User: The target is the bacillithiol system redox-active protein YtxJ, from Flavobacteriaceae.

Target sequence: MAFFNSIFGSKDSIPKENFPWVSLNQTEQVNQLTQESKTRYVLIFKHSTRCGISRFSLQNFESDFTPDPSKVSLYFLDILNHRAISNEIASRFDVVHQSPQVLLIKDSNVIYTESHGHISTQEIQNLIQEH

Starting nanobody, numbered sequentially along the chain: QVQLQESGGGLVQPGGSLRLSCAASGSDGRFYRMGWYRQDPGKGRELVALIFGGNYTKYAGSVKGRFTISRDNAKNTVYLEMSSLKPEDTAVYYCNARQRKRGGGSEDFWGQGTQVTVSS

Predicted starting complex, target first:
């Protein structure tokens, strides 16, 4: 019985292993990350593992973004497997669901959100690094 | 059509105070971010202060502790209370408002600017 690893695109869409992503895969995490945002930045990256545009967006973000775990927690959301969580985020934060999409949250507020080709890693880093 | 109208600029002595106001009109929605930028002639605009929903704020280091940003969501108006003013605070101050676009992304709106001059 042969397994078709090359037919499934999920490997190409998996987040970079050495990047400090936390998988957003349980509904309880939405309350937890909202509370976390009161003391640090929280970034949510919504991603479709089967979409080429979403894959390029994720790769560009990972290439250009310098994570600082002392300042920001990075959450990765696979919308193919966790649509209910994506819908809760859209409702909670009043941001229309899109993919790829980034939300940057501080003190329970969305301070940055963009989708598709409009995602700017530089603007996100500027918001986090403003002293 | 969104329009931002600044007011409250003027001439003040060092150590003095001013209050800037910016009223937004022409939008039926809330801005998720409002703020103030300032600009010297021949230079780019620099951030002064931002305010988000839930009254979360950010300040440039050069004004932290001296300036206070606030907003009145019912009036779509943002304020900048400026105290302990220094000559280096002299600039044109611009109001900025950012709104989410339908279908994703964001849009910025800018006022025409109000002059603040700090001089003896």
């Amino acid at each position: 019985m042969a397994f078709f690893n090359s037919i499934f695109g999920s490997k190409d869409s998996i987040p970079k292993e050495n990047f400090p992503w936390v998988s957003l895969n349980q509904t309880e995490q939405v309350n937890q990350l909202t509370q976390e945002s009161k003391t640090r930045y929280v970034l949510i990256f919504k991603h479709s593992t089967r979409c080429g545009i979403s894959r390029f967006s994720l790769q560009n973000f990972e290439s250009d973004f310098t994570p600082d775990p002392s300042k920001v927690s990075l959450y990765f959301l696979d919308i193919l497997n966790h649509r209910a969580i994506s819908n809760e985020i859209a409702s909670r934060f009043d941001v229309v669901h899109q993919s790829p999409q980034v939300l940057l949250i501080k003190d329970s507020n969305v301070i940055y959100t963009e989708s598709h080709g409009h995602i700017s890693t530089q603007e996100i880093q500027n918001l986090i690094q403003e002293h | 059509q969104v329009q931002l109208q600044e007011s409250g600029g003027g001439l003040v002595q060092p150590g003095g105070s001013l209050r800037l106001s910016c009223a937004a009109s022409g939008s039926d929605g809330r801005f998720y971010r409002m703020g103030w930028y300032r600009q010297d002639p021949g230079k780019g605009r620099e951030l002064v202060a931002l305010i988000f929903g839930g009254n979360y704020t950010k300040y440039a280091g050069s004004v932290k502790g001296r300036f206070t940003i606030s907003r009145d969501n019912a009036k779509n108006t943002v304020y900048l209370e400026m105290s302990s003013l220094k000559p280096e605070d002299t600039a044109v101050y611009y109001c900025n408002a950012r709104q989410r676009k339908r279908g994703g992304g964001s849009e910025d709106f800018w006022g025409q600017g109000t002059q603040v001059t700090v001089s003896s």

Expert: All structures and outcomes here are computed predictions, untested by experiment.

User: In the first trial, does the nanobody with Y32N+S106R retain less predicted affinity than the starting design?

Expert: Yes, it is predicted to retain less. Tyr32 in CDR1 grazes the target's Val110, Ile111 and Thr113, while Ser106 in CDR3 hydrogen-bonds to target Glu114. The variant has no reliable pose, so neither mutation can be singled out. The start remains the working design.

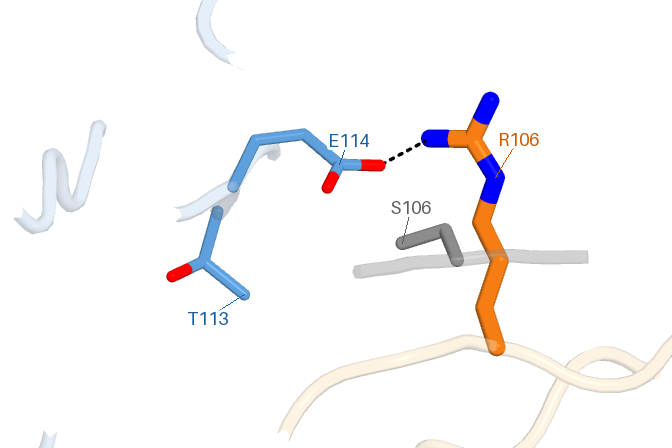
S106R near target Thr113 and Glu114, with the old side chain gray, the new one orange and target residues blue. Here and below, any dashes link polar atoms that lie close in one sampled model; some don't hold up in repeat predictions, and the text doesn't count them.

User: True or false: Y56Q+S106Y is predicted to favor binding.

Expert: False; it is predicted to disfavor binding, and is dropped. Tyr56 in CDR2 rests against target Lys106, Asp107 and Ile111. Glutamine lacks that broad ring, and tyrosine may crowd Ser106's place, but the variant's placement is too uncertain to tell.

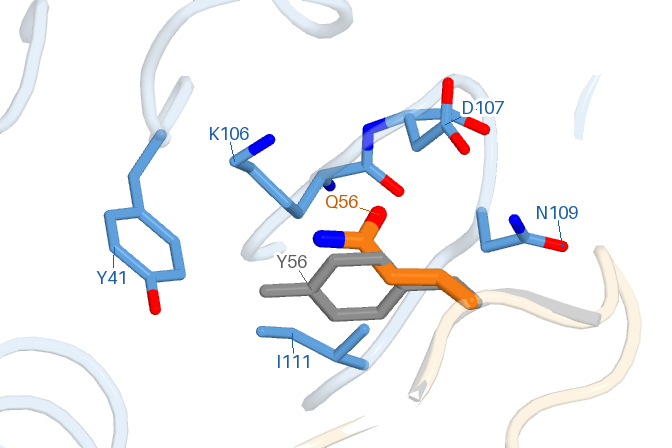
Y56Q laid onto the earlier pose, with target Tyr41, Lys106, Asp107, Asn109 and Ile111.

User: What would you expect from R33L+R100K?

Expert: Expect weaker binding, likely, so neither stays. Arg33 in CDR1 brushes target Glu123, and Arg100 in CDR3 lies against target Val95 and Thr113. Removing a positive charge near the glutamate could matter, though no dependable pose emerges to support that.

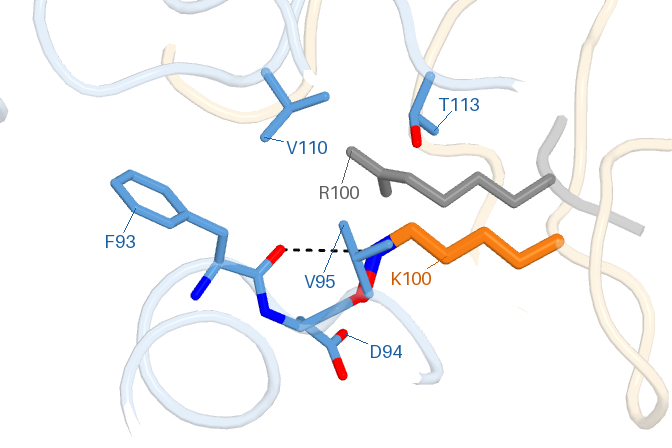
R100K among target Phe93, Asp94, Val95, Val110 and Thr113.

User: Does R33Y+Y56D outperform the working design in predicted binding?

Expert: No, it is predicted to underperform and is set aside. Its pose is unresolved. Arg33's charge is again removed, and aspartate replaces Tyr56's ring with a negative charge near target Asp107. Either could be costly.

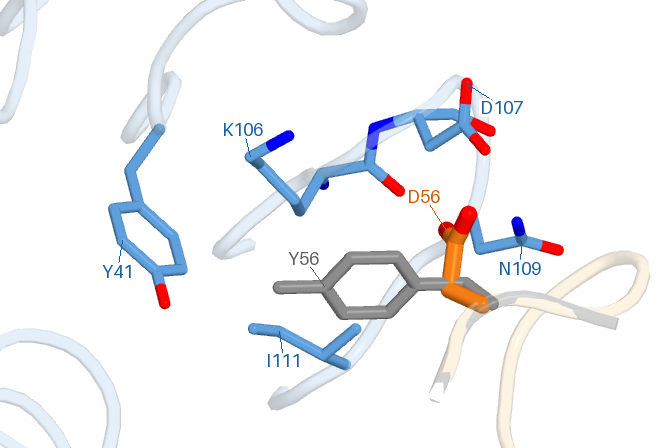
Y56D laid onto the earlier pose, with target Tyr41, Lys106, Asp107, Asn109 and Ile111.

User: Is Y56N+G105S a favorable change in the predictions?

Expert: No, it is predicted to be unfavorable, and the start stands. Gly105 in CDR3 only skims target Glu114, and the variant cannot be placed reliably. Every polar replacement for Tyr56 has fared poorly, suggesting that its ring matters, although each came with another mutation.

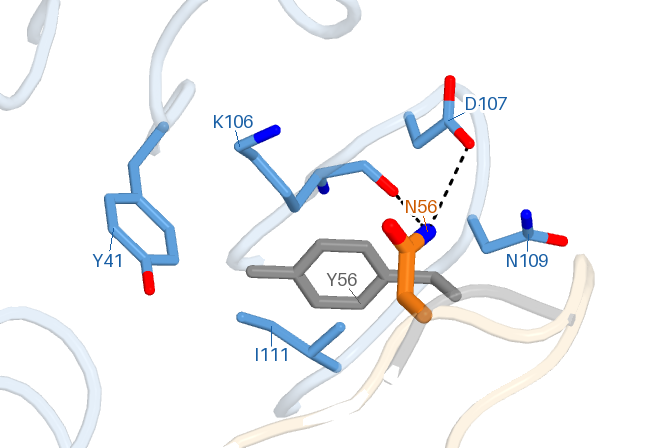
Y56N beside target Tyr41, Lys106, Asp107, Asn109 and Ile111.

User: Does F52W+G103R retain less predicted affinity than the working design?

Expert: No, it is predicted to retain about the same, and is not adopted. Phe52 in CDR2 packs against target Ile111. Tryptophan keeps that contact, hydrogen-bonds to the same residue's backbone and reaches target Leu127, but the binder's Tyr56 loses target Asp107. In CDR3, Arg103 merely grazes target Gln98, as glycine does.

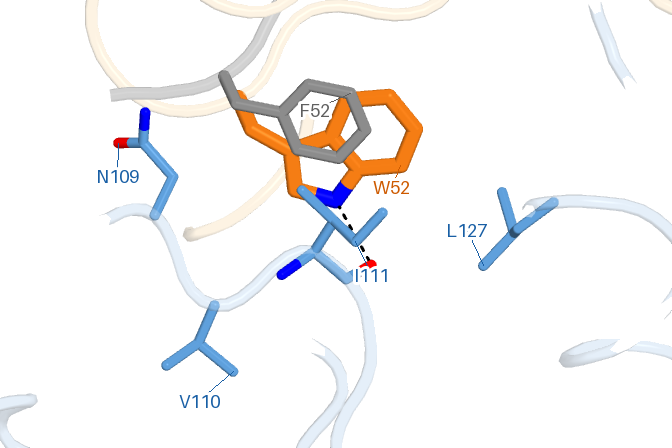
F52W with target Asn109, Val110, Ile111 and Leu127.

User: True or false: G53N+G54L is predicted to favor binding.

Expert: True, the prediction improves, and both mutations enter the working design. In CDR2, the backbone hydrogen bond to target Asn109 passes from Gly53 to Leu54, while Asn53 makes only faint contact. Leu54 and Phe52 now also pack against that asparagine. Covering this strand residue plausibly outweighs the contacts lost between binder Tyr56 and target Asp107, and between binder Lys58 and target Glu130.

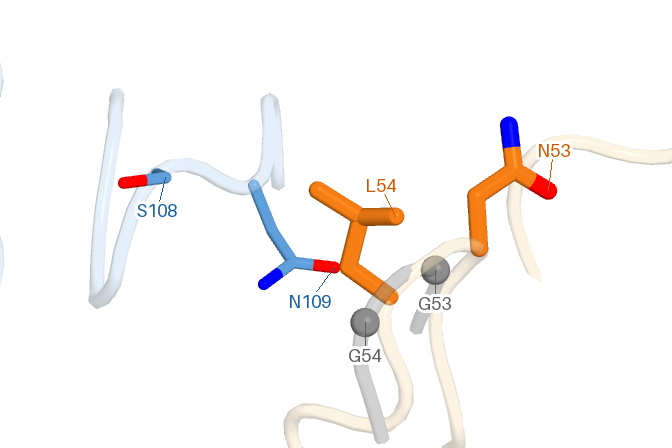
G54L and G53N beside target Ser108 and Asn109.

User: What would you expect from K58F?

Expert: Expect much weaker binding, so Lys58 stays. This CDR2 lysine rests on target Leu127 and hydrogen-bonds to the backbones of that residue and Gln129. With phenylalanine, no trustworthy pose is found. A rigid, bulky ring may fit badly beside the end of the target's helix.

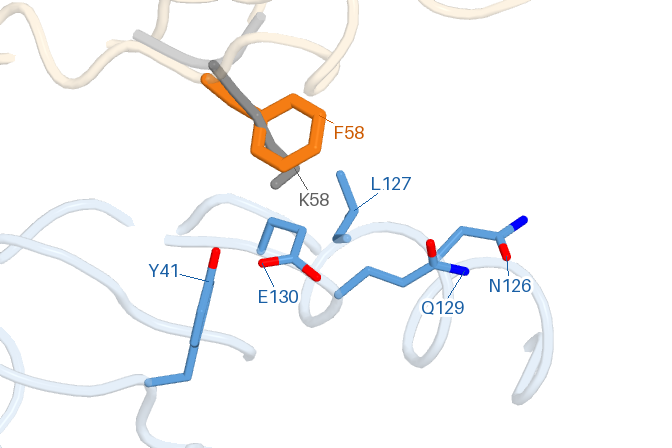
K58F near target Tyr41, Asn126, Leu127, Gln129 and Glu130.

User: Does R100L outperform the working design in predicted binding?

Expert: Yes, it is predicted to outperform it and is carried forward. Arg100 lies against target Val95 and Thr113, while leucine keeps the threonine contact. Elsewhere, binder Tyr32 settles on Thr113 too, and binder Gly105 gains a backbone hydrogen bond to target Ser115. Tyr56 regains target Asp107 but loses a hydrogen bond to target Tyr41. A compact, nonpolar side chain may suit this patch better than a long, charged one.

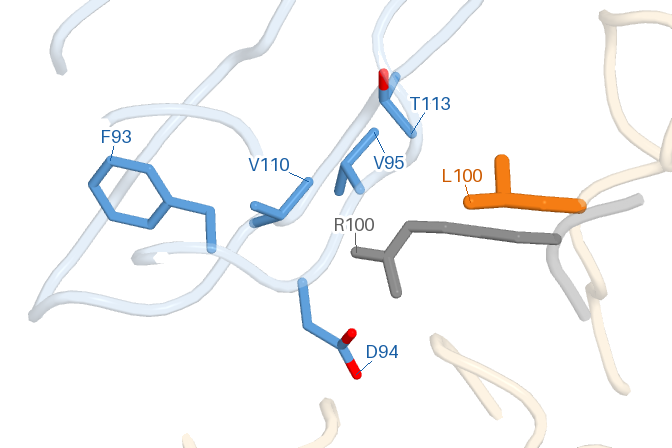
R100L among target Phe93, Asp94, Val95, Val110 and Thr113.

User: Is D28T+Y56F a favorable change in the predictions?

Expert: No, it is predicted to be strongly unfavorable and is discarded. Asp28 in CDR1 has no lasting target contact, while Tyr56 covers target Lys106, Asp107, Asn109 and Ile111. Phenylalanine preserves the ring, yet the variant has no reliable pose. The contacts do not explain so large a drop.

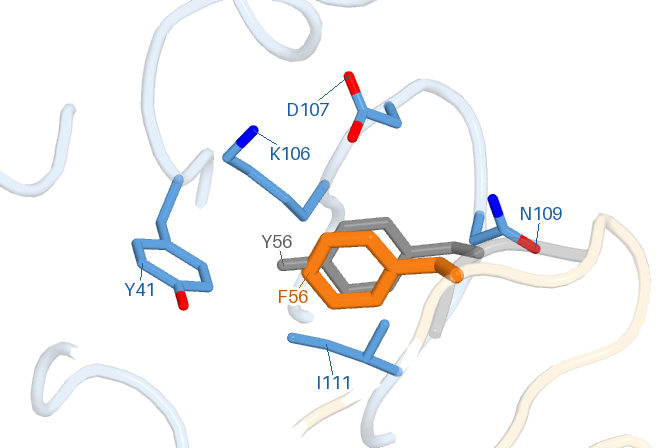
Y56F with target Tyr41, Lys106, Asp107, Asn109 and Ile111.

User: Does Y56F+K58L retain less predicted affinity than the working design?

Expert: No, it is predicted to hold more, and both mutations are kept. Phe56 covers the same target residues as tyrosine. Leu58 gives up lysine's hydrogen bonds and only brushes target Tyr41 and Leu127. Meanwhile, binder Tyr32 packs on target Val110 and hydrogen-bonds to the backbone of target Thr113, and binder Arg33 bonds to that of target Ile111.

This closer CDR1 fit may offset what Leu100, Gly105 and Ser106 lose at target Thr113, Ser115 and Glu114. Given the previous trial, the effect of Y56F seems to depend on its partner.

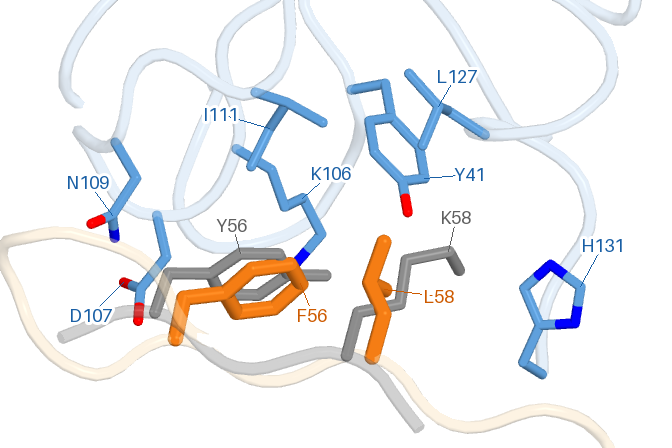
Y56F and K58L with target Tyr41, Lys106, Asp107, Asn109, Ile111, Leu127 and His131.

User: True or false: N55G+D108Q is predicted to favor binding.

Expert: True, predicted binding improves, and both join the working design. Position 55 in CDR2 barely meets target Asn109 either way, and position 108 in CDR3 makes no steady contact, so the effect is probably indirect. Binder Gly105 gains a backbone hydrogen bond to target Gln98. Binder Ser106 trades its bond to the backbone of target Thr113 for one to Glu114, while binder Arg98 lets go of target Tyr112 and Glu114.

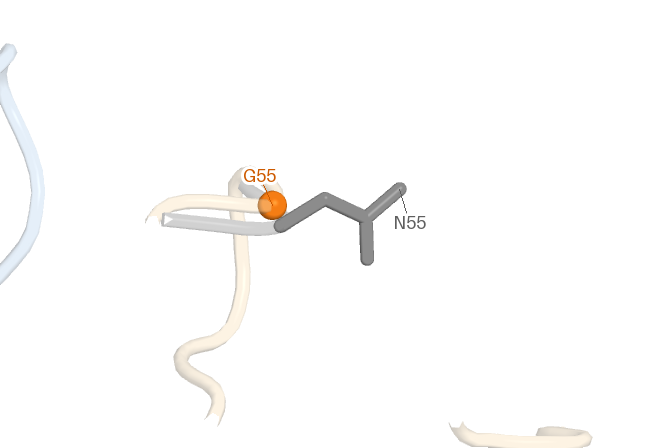
N55G, with no target residue near enough to draw.

User: What would you expect from G103W?

Expert: Expect roughly unchanged binding, so Gly103 stays. Tryptophan, like glycine, only skims target Val96 and Gln98. Its large ring apparently finds no surface to lie against.

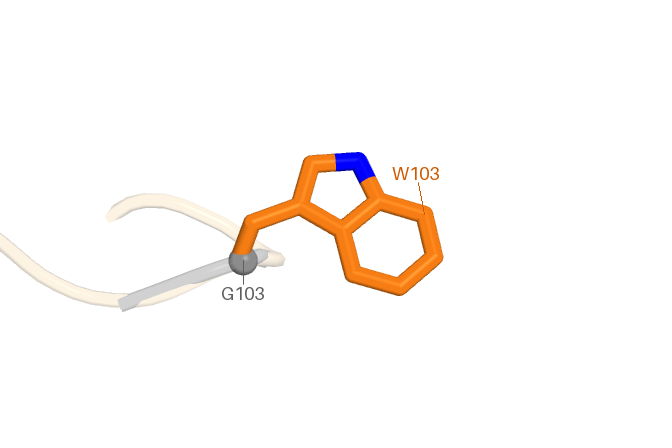
G103W, with no target residue near enough to draw.

User: Does Y32F outperform the working design in predicted binding?

Expert: No, it is predicted to underperform, and Tyr32 is retained. Phenylalanine still packs against target Val110 but loses the hydrogen bond to the backbone of target Thr113. New contacts from binder Leu58 to target His131 and from binder Gly103 to target Gln98 do not compensate. Since only the hydroxyl is removed, that bond probably matters.

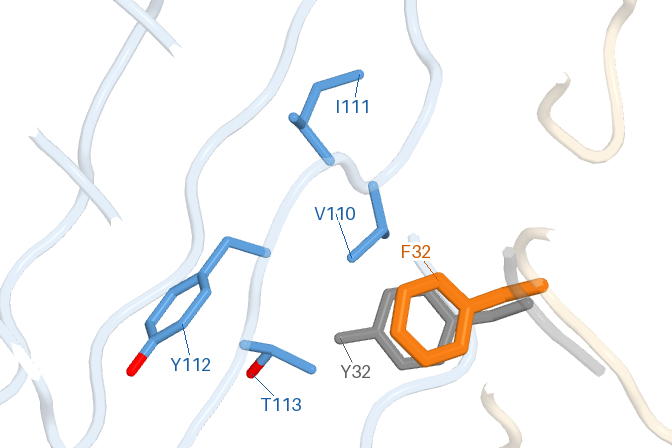
Y32F beside target Val110, Ile111, Tyr112 and Thr113.

User: Is K101L+G103W a favorable change in the predictions?

Expert: It is predicted to be neutral, and is not kept. Lys101 in CDR3 has no steady contact, and leucine just reaches target Val96. Trp103 stays on the fringe, while binder Leu58 picks up target His131. Extra hydrophobic bulk on this part of CDR3 seems to bury little.

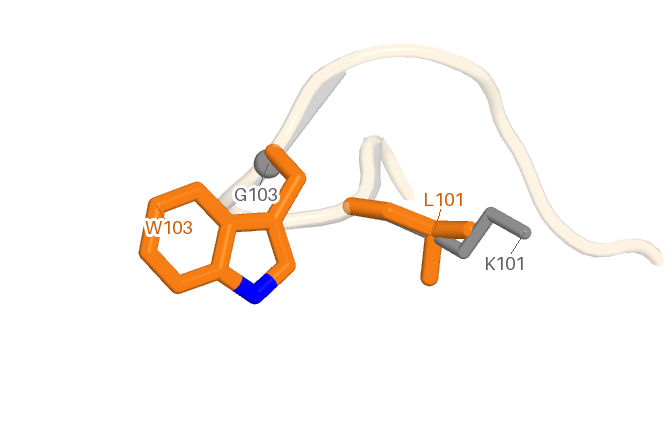
G103W and K101L, with no target residue near enough to draw.

User: Does D28T+G103W retain less predicted affinity than the working design?

Expert: No, it is predicted to retain about the same, so the working design stands. Neither Asp28 nor Thr28 engages the target, Trp103 again grazes target Val96 and Gln98, and binder Leu58 gains target His131. D28T appears tolerated here, which leaves the drop with D28T+Y56F unexplained.

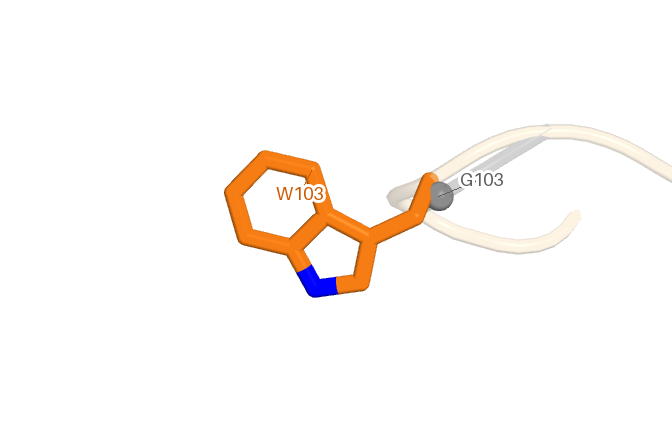
G103W, with no target residue near enough to draw.

User: True or false: L54S+S106G is predicted to favor binding.

Expert: False; it is predicted to disfavor binding sharply, and is dropped. Ser54 still hydrogen-bonds to target Asn109 but lacks leucine's packing there and on target Ser108. Phe52 also leaves Asn109. Gly106 loses the hydrogen bond to target Glu114, and Gly105 its bond to target Gln98. Binder Arg98 moves its salt bridge from target Glu123 to Glu114 and meets target Tyr112, while binder Tyr37 bonds to Glu123. Both loops lose anchors, so either mutation could be responsible.

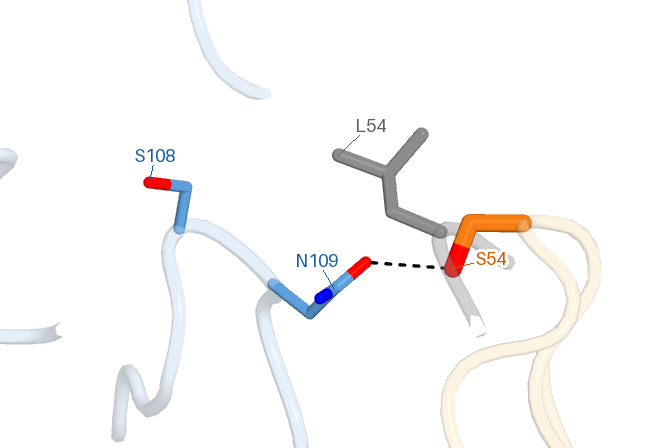
L54S beside target Ser108 and Asn109.

User: What would you expect from L54G+F56Y?

Expert: Expect far weaker binding, so neither is adopted. Gly54 loses all of leucine's hold on target Ser108 and Asn109. Tyr56 adds packing and a hydrogen bond to target Asp107, and binder Leu58 and Arg98 gain target His131 and Glu114. However, binder Tyr32, Phe52 and Gly105 lose target Val110, Asn109 and Gln98, respectively. This trial and the previous one both remove Leu54, which suggests its packing is important, though neither isolates it.

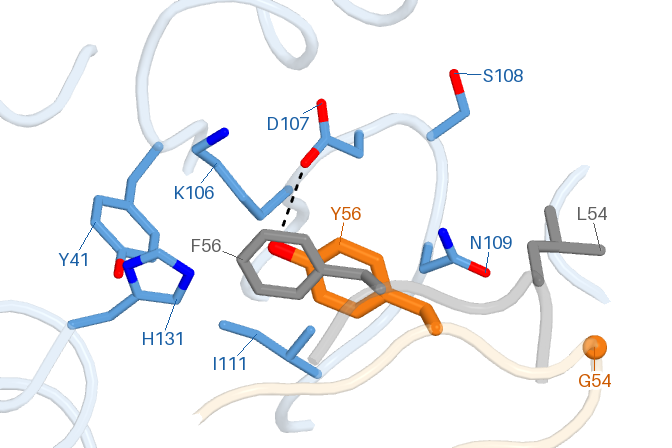
F56Y and L54G with target Tyr41, Lys106, Asp107, Ser108, Asn109, Ile111 and His131.

User: Which design comes out best overall?

Expert: The working design, carrying G53N+G54L+N55G+Y56F+K58L+R100L+D108Q. It is predicted to bind far better than the start, with a confidently modelled interface.

Its sequence: QVQLQESGGGLVQPGGSLRLSCAASGSDGRFYRMGWYRQDPGKGRELVALIFNLGFTLYAGSVKGRFTISRDNAKNTVYLEMSSLKPEDTAVYYCNARQLKRGGGSEQFWGQGTQVTVSS

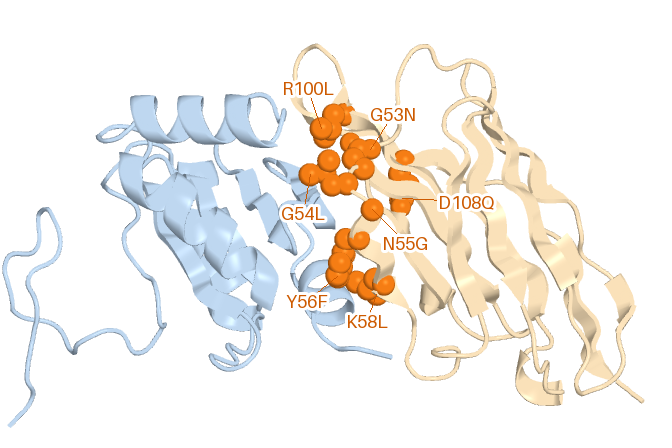
The whole final complex, with the target pale blue, the binder pale orange and side chains that differ from the start as orange spheres.

User: What does this target want from a binder?

Expert: The predictions favor nonpolar cover over the target's strand from Asn109 to Glu114, secured by hydrogen bonds. In CDR2, that means an aromatic ring at 52 against target Asn109 and Ile111, leucine at 54 against Ser108 and Asn109, and a ring at 56 over Lys106, Asn109 and Ile111. In CDR1, Tyr32 offers both a ring for target Val110 and a hydroxyl for the Thr113 backbone.

Positive charge is favored opposite target Glu123, where binder Arg33 and Arg98 form salt bridges, with Arg33 also bonding to the backbone of target Ile111. Binder position 100 prefers leucine, which ends up against target Val95. Small residues at binder positions 105 and 106 hydrogen-bond to target Gln98 and Glu114.

The clearest changes to avoid, by these predictions, are phenylalanine at binder position 58 and loss of Tyr32's hydroxyl. Paired mutations also argue against shrinking Leu54, replacing Arg33 or Ser106, or putting a polar, nonaromatic residue at 56. Added bulk at 101 or 103 brings no predicted gain.